Interviewer: The target is an SRPBCC family protein from Corallococcus.

Its sequence is: MAEAYASQLIQAPADVVWDRVGGFDSLPRWHPGVVSSERVTRPDSGLLRRLTTRDGEVYLEARLAYDSNARSYAYEMVEGPLPVRDYVAKLRVTPVTATGQTFVEWHATFRLAPGHEGEAAALSQWIREEFFARGLRGLAHTFLPPPPRVPAPELEWRR

The starting minibinder is: SSENLPPEERRRRIDEIRKEAHELQAELWKAIAHTTDPERLEEVKELKRRLNRLVRDMLRTGEFDSEEFDEIFEEVRELLAR

Predicted complex (target, then binder):
Amino acid sequence: MAEAYASQLIQAPADVVWDRVGGFDSLPRWHPGVVSSERVTRPDSGLLRRLTTRDGEVYLEARLAYDSNARSYAYEMVEGPLPVRDYVAKLRVTPVTATGQTFVEWHATFRLAPGHEGEAAALSQWIREEFFARGLRGLAHTFLPPPPRVPAPELEWRR
Amino acid sequence: SSENLPPEERRRRIDEIRKEAHELQAELWKAIAHTTDPERLEEVKELKRRLNRLVRDMLRTGEFDSEEFDEIFEEVRELLAR
């Protein structure tokens, strides 16, 4: 059983962060590696998302659990171009009560597809760094104030 | 081309192409992870982008060109064999 984990401290209250990330279709609005997410509904399945990445890869993922009180959801990879099986992931949003900030965690467990067992460490590192950590850094950036627009003459006199 | 196929055969063909493409995408991921030569790395990445685009377009539209997929599958296999 292989794992990937990343976490990020976000400069915003947990309910605000959850409003941004808790929708299963939200990834394109905050994850710089995801260009689109489409809802797919199957008669025998719950909610699925079809993700298209900046690199043109397509992932089909099924939501397994959603808990707005715990500010978490879990999902599995149904189809995708990675050599995994039994891939389950969870995203969780937790308030840091001492500071009013938010701690976001993204965690996956998976097995390697047959013939790929020797690649566990490299794949775990790629998922952690290029998907989870990159996404969470992008999320954190959506809470930074935008730089001021500067019509040069007007802004200069106000100081 | 997929436009000339009965719907049931087109669906089967799409499934076959998707499964083969996903296997090659996994091998290209492995090549990217293990390649240190910058010129080869860029070559692997470019071929992965081309394959990804064809797969994405097929899954979005339900249409494909068999000759395009045959050509890119061969290119991928030849690259991986080097």
């Amino acid at each position: 059983m292989a794992e990937a984990y990343a976490s990020q401290l976000i400069q915003a209250p947990a309910d605000v962060v959850w409003d941004r990330v808790g929708g299963f279709d939200s990834l394109p609005r905050w994850h710089p590696g995801v260009v689109s997410s489409e809802r797919v509904t199957r008669p025998d399945s719950g909610l699925l998302r079809r993700l298209t990445t900046r690199d043109g890869e397509v992932y089909l993922e099924a939501r397994l659990a959603y808990d707005s009180n715990a500010r978490s959801y879990a999902y599995e990879m149904v189809e995708g171009p990675l050599p995994v099986r039994d891939y389950v992931a969870k995203l969780r949003v937790t308030p840091v009560t001492a500071t009013g900030q938010t701690f976001v965690e993204w965690h996956a467990t998976f097995r390697l597809a047959p013939g790929h067992e020797g690649e566990a460490a490299a794949l775990s590192q790629w998922i952690r760094e290029e998907f989870f950590a990159r996404g969470l850094r992008g999320l954190a950036h959506t809470f930074l104030p935008p730089p001021p627009r500067v019509p040069a003459p007007e802004l200069e006199w106000r100081r | 081309s997929s436009e000339n196929l009965p719907p049931e055969e087109r669906r089967r063909r799409i499934d076959e192409i998707r499964k083969e493409a996903h296997e090659l995408q996994a091998e290209l991921w492995k090549a990217i992870a293990h390649t240190t030569d910058p010129e080869r790395l860029e070559e692997v990445k470019e071929l992965k982008r081309r394959l990804n685009r064809l797969v994405r377009d097929m899954l979005r539209t339900g249409e494909f060109d068999s000759e395009e997929f045959d050509e890119i599958f061969e290119e991928v296999r030849e690259l991986l064999a080097r």

Designer: All structures and binding outcomes here are computer predictions, not measurements.

Interviewer: What does Q25S do in the binder's first helix?

Designer: It is predicted to diminish binding. Q25 rests against P81 in a target loop, and with serine the binder cannot be placed reliably. Serine may be too short to reach the proline ring. The starting design remains the parent, the one we build on and compare against.

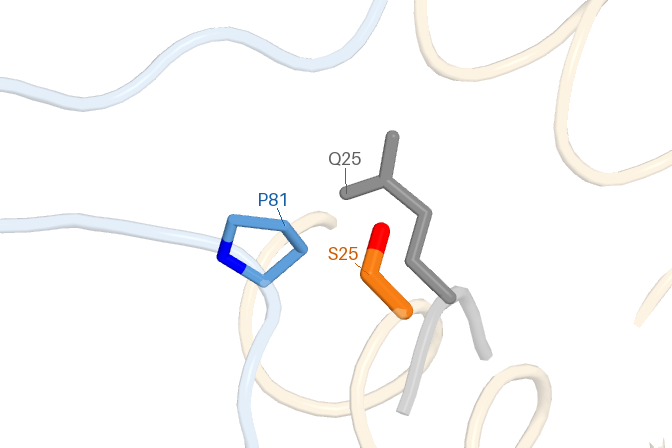
Binder substitution Q25S beside target P81, with the old side chain gray, the new one orange and target residues blue. Here and below, any dashes link polar atoms that lie close in one sampled model; the text counts only contacts that most of the models share.

Interviewer: And R56K, in the second helix?

Designer: Predicted binding is about the same. The arginine lies against T52 and V58 on the target's strands. Lysine is also long and positive, which may let it stand in, although the variant's placement is too uncertain to confirm that. The parent keeps R56.

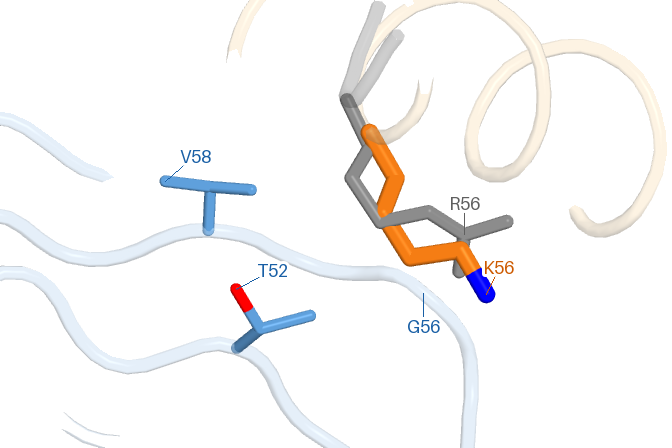
Binder substitution R56K with target T52, G56 and V58.

Interviewer: Back on the first helix, how does W29S fare?

Designer: The modelled interface deteriorates. W29 spans the target's loop residues P83 and E119 and its helical residues A122, L123 and W126. The serine variant has no dependable docking, probably because a small polar group cannot cover this largely hydrophobic patch.

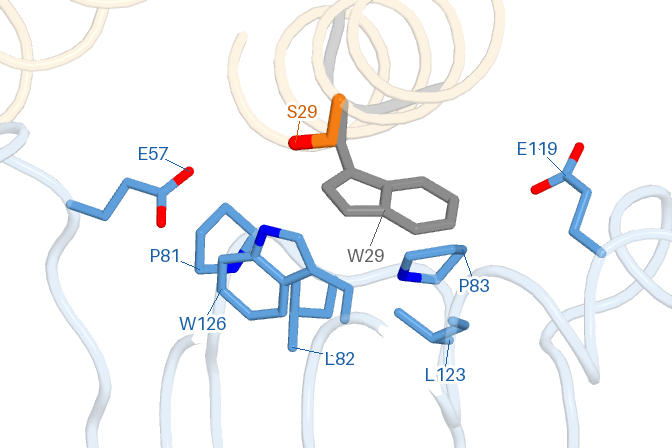
Binder substitution W29S, overlaid on the parent's pose, with target residues including P83, E119, L123 and W126.

Interviewer: What about the next binder position, with K30E?

Designer: That is computed to be unfavorable. K30 lies against target E119 and forms a salt bridge with it. Glutamate would turn that attraction into repulsion, a plausible cause, though the variant's own contacts are unresolved.

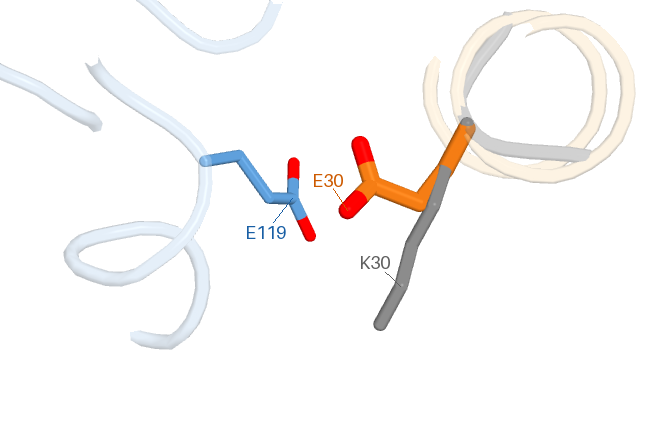
Binder substitution K30E, overlaid on the parent's pose, near target E119.

Interviewer: And a neutral side chain there, K30N?

Designer: It too is predicted to diminish binding, and no clear bound arrangement emerges. Asparagine carries no charge to repel target E119, so repulsion cannot explain both results. Together they suggest that lysine's reach, its positive charge or both are useful. K30 stays.

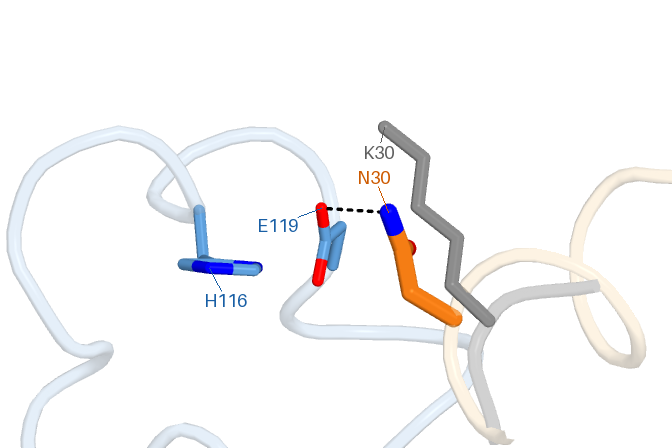
Binder substitution K30N with target H116 and E119.

Interviewer: What happens with K48E on the second helix?

Designer: The modelled interface deteriorates. K48 forms a salt bridge with E57 on a target strand. The variant's position is uncertain, but I infer that losing this pair and bringing two acids together is costly. The starting design is still the parent.

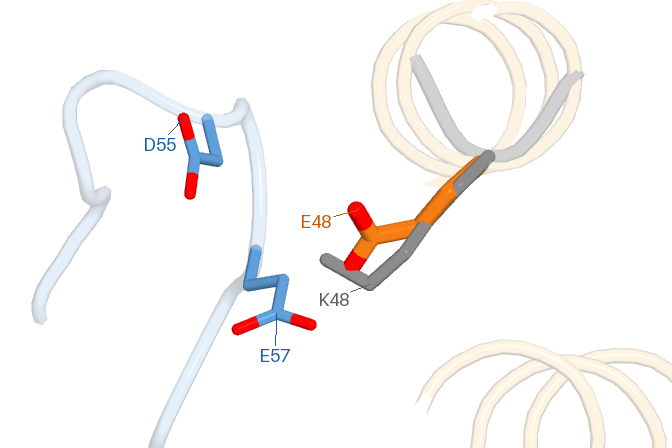
Binder substitution K48E, overlaid on the parent's pose, with target D55 and E57.

Interviewer: How does W29F compare with the parent?

Designer: It is predicted to boost binding. Phenylalanine keeps the contacts with target P83, L123 and W126 while giving up E119 and A122. Taken with the serine result, this suggests that the patch suits an aromatic ring, and that the smaller ring fits more comfortably.

Other contacts shift too. Binder K30 loses its salt bridge to target E119, but hydrogen bonds to the backbone of target G115 and leans on H116. Binder H34 now meets target E119. On the second helix, N52 loses contact with target E57, and R56 with target V58. The benefit may therefore extend beyond the ring itself. This variant becomes the parent.

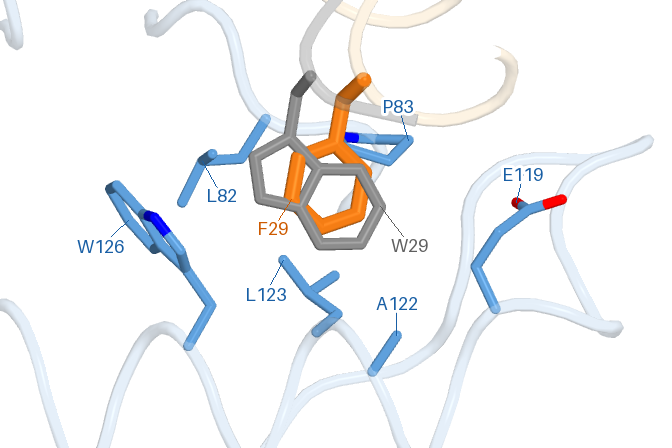
Binder substitution W29F among target L82, P83, E119, A122, L123 and W126.

Interviewer: What does E27I do on the first helix?

Designer: It is computed to be strongly unfavorable. In the parent, E27 hydrogen bonds to H116 in a target loop. Isoleucine's side chain cannot make that bond, which may be why the variant finds no convincing fit. E27 is retained.

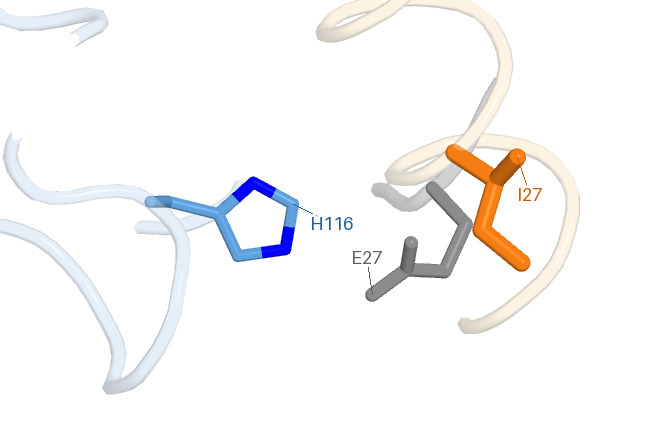
Binder substitution E27I beside target H116.

Interviewer: And R53F, on the second helix?

Designer: The modelled interface improves. R53 has no consistent contact with the target, whereas phenylalanine settles against target D55 and G56. Glycine leaves its backbone exposed, which may give a flat ring a good surface to lie on. Binder R18 also gains packing against target E79, and binder R56 regains target V58. R53F joins W29F in the parent.

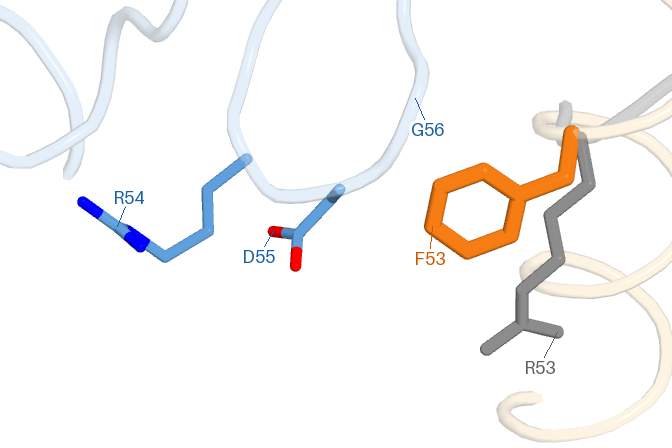
Binder substitution R53F with target R54, D55 and G56.

Interviewer: What about R49L, one helical turn earlier?

Designer: This substitution is predicted to boost binding. R49 has no steady partner on the target, while leucine rests against target D55. An arginine might seem the natural neighbor for an aspartate, but a compact side chain that sits against the loop appears more useful than a flexible charge that never pairs reliably. The parent is now W29F/R49L/R53F.

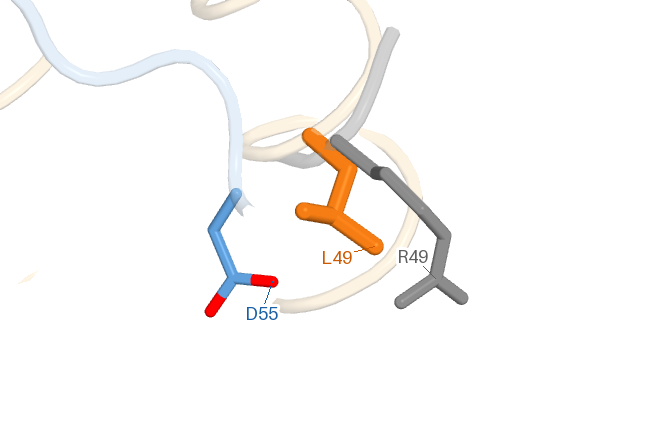
Binder substitution R49L beside target D55.

Interviewer: Returning to the first helix, how does E27S fare?

Designer: It is computed to be unfavorable. Glutamate's hydrogen bond to target H116 gives way to a glancing touch. Serine can hydrogen bond but is probably too short here. With the isoleucine result, that suggests the position needs both reach and a polar tip, so E27 stays.

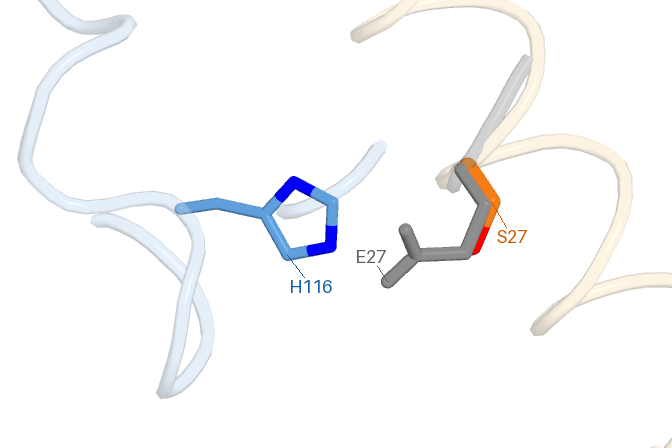
Binder substitution E27S beside target H116.

Interviewer: And its neighbor in the binder, with A26V?

Designer: The modelled interface deteriorates sharply. A26 sits against target P83, and with valine the complex is poorly defined. The likely explanation is a space that accepts a methyl group but not a branched side chain. The parent keeps alanine.

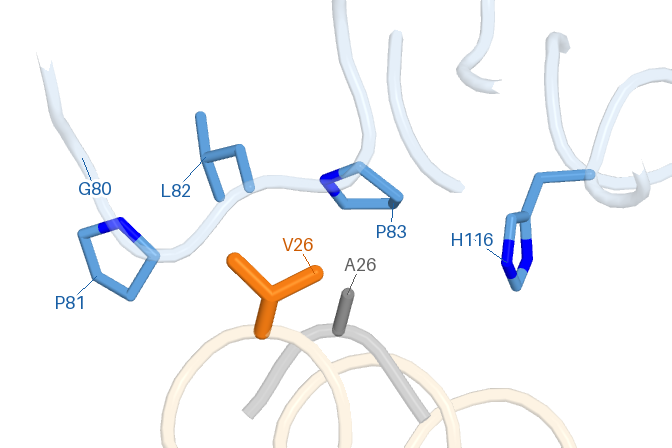
Binder substitution A26V with target G80, P81, L82, P83 and H116.

Interviewer: What does Q25Y do?

Designer: It is predicted to diminish binding greatly. Glutamine contacts target P81, but the tyrosine variant yields no trustworthy placement. Aromatic rings often stack well on proline, so the contacts alone do not explain this. Since serine also loses ground, the site may prefer glutamine's intermediate size and flexibility. Q25 remains.

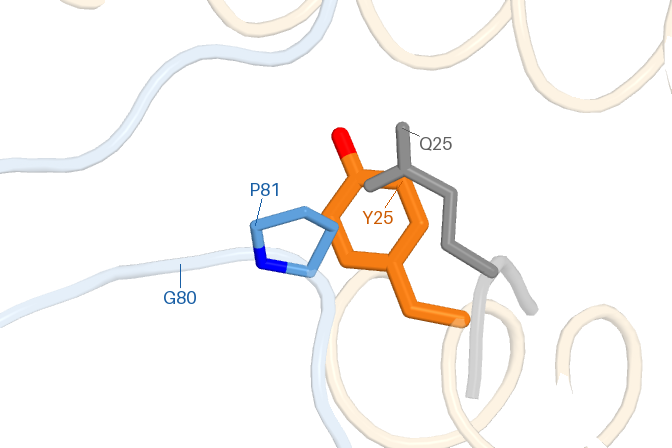
Binder substitution Q25Y beside target G80 and P81.

Interviewer: How about R56M on the second helix?

Designer: That is computed to be highly unfavorable. In this parent, R56 lies across target T52, G56 and V58, while methionine's contacts cannot be assigned with confidence. Methionine is long but neutral, and lysine is tolerated in the starting design, so positive charge may matter. R56 shows no salt bridge and the two variants have different parents, which makes that inference tentative. Arginine stays.

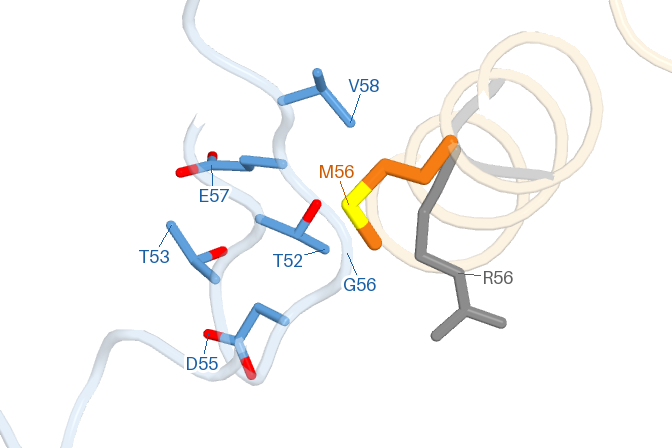
Binder substitution R56M, overlaid on the parent's pose, with target residues including T52, G56 and V58.

Interviewer: And A33V, on the first helix?

Designer: The modelled interface improves. A33 only grazes target E119 and A122, whereas valine sits against both, apparently filling spare room. The same substitution has the opposite effect at binder position 26, where alanine is already in steady contact. A33V is carried forward.

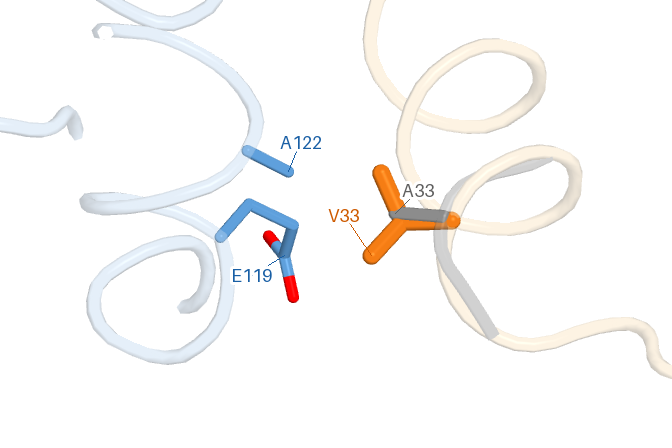
Binder substitution A33V with target E119 and A122.

Interviewer: Which design comes out best overall?

Designer: W29F/A33V/R49L/R53F. It is predicted to bind far better than the starting design, and its interface is modelled with confidence.

Its sequence is: SSENLPPEERRRRIDEIRKEAHELQAELFKAIVHTTDPERLEEVKELKLRLNFLVRDMLRTGEFDSEEFDEIFEEVRELLAR

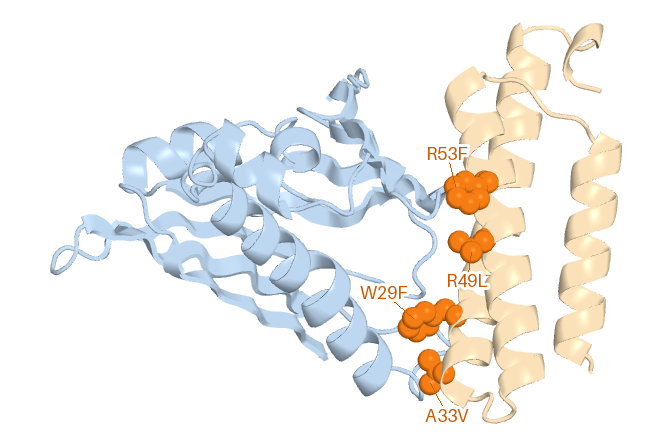
The final complex, with the target pale blue, the binder pale orange and side chains that differ from the start as orange spheres.

Interviewer: What does this target want from a binder?

Designer: On the binder's first helix, the predictions favor phenylalanine at 29 against target L123 and W126, and valine at 33 against target E119 and A122. Long polar side chains suit the nearby loop: binder E27 hydrogen bonds to target H116, and binder K30 to the backbone of target G115. The target's P81 and P83 suit a glutamine at binder position 25 and a small alanine at 26.

On the second helix, they favor hydrophobic L49 and F53 over the target's D55 and G56 region, a positive K48 opposite target E57, and a long, positive side chain at 56 across target T52 and V58.

Other modelled contacts are untested by substitution. Binder R18 forms a salt bridge with target E79, and binder L59 touches target V58. Binder H22, H34 and N52 hydrogen bond to the target's G80 backbone, E119 and D55 backbone, respectively.

In the binder, the predictions argue against acids at 30 or 48, methionine at 56, isoleucine at 27, extra bulk at 25 or 26, and short polar replacements at 25, 27, 29 or 30. They favor keeping the polar side chains that already reach the target and adding hydrophobic contact where a side chain makes little or none.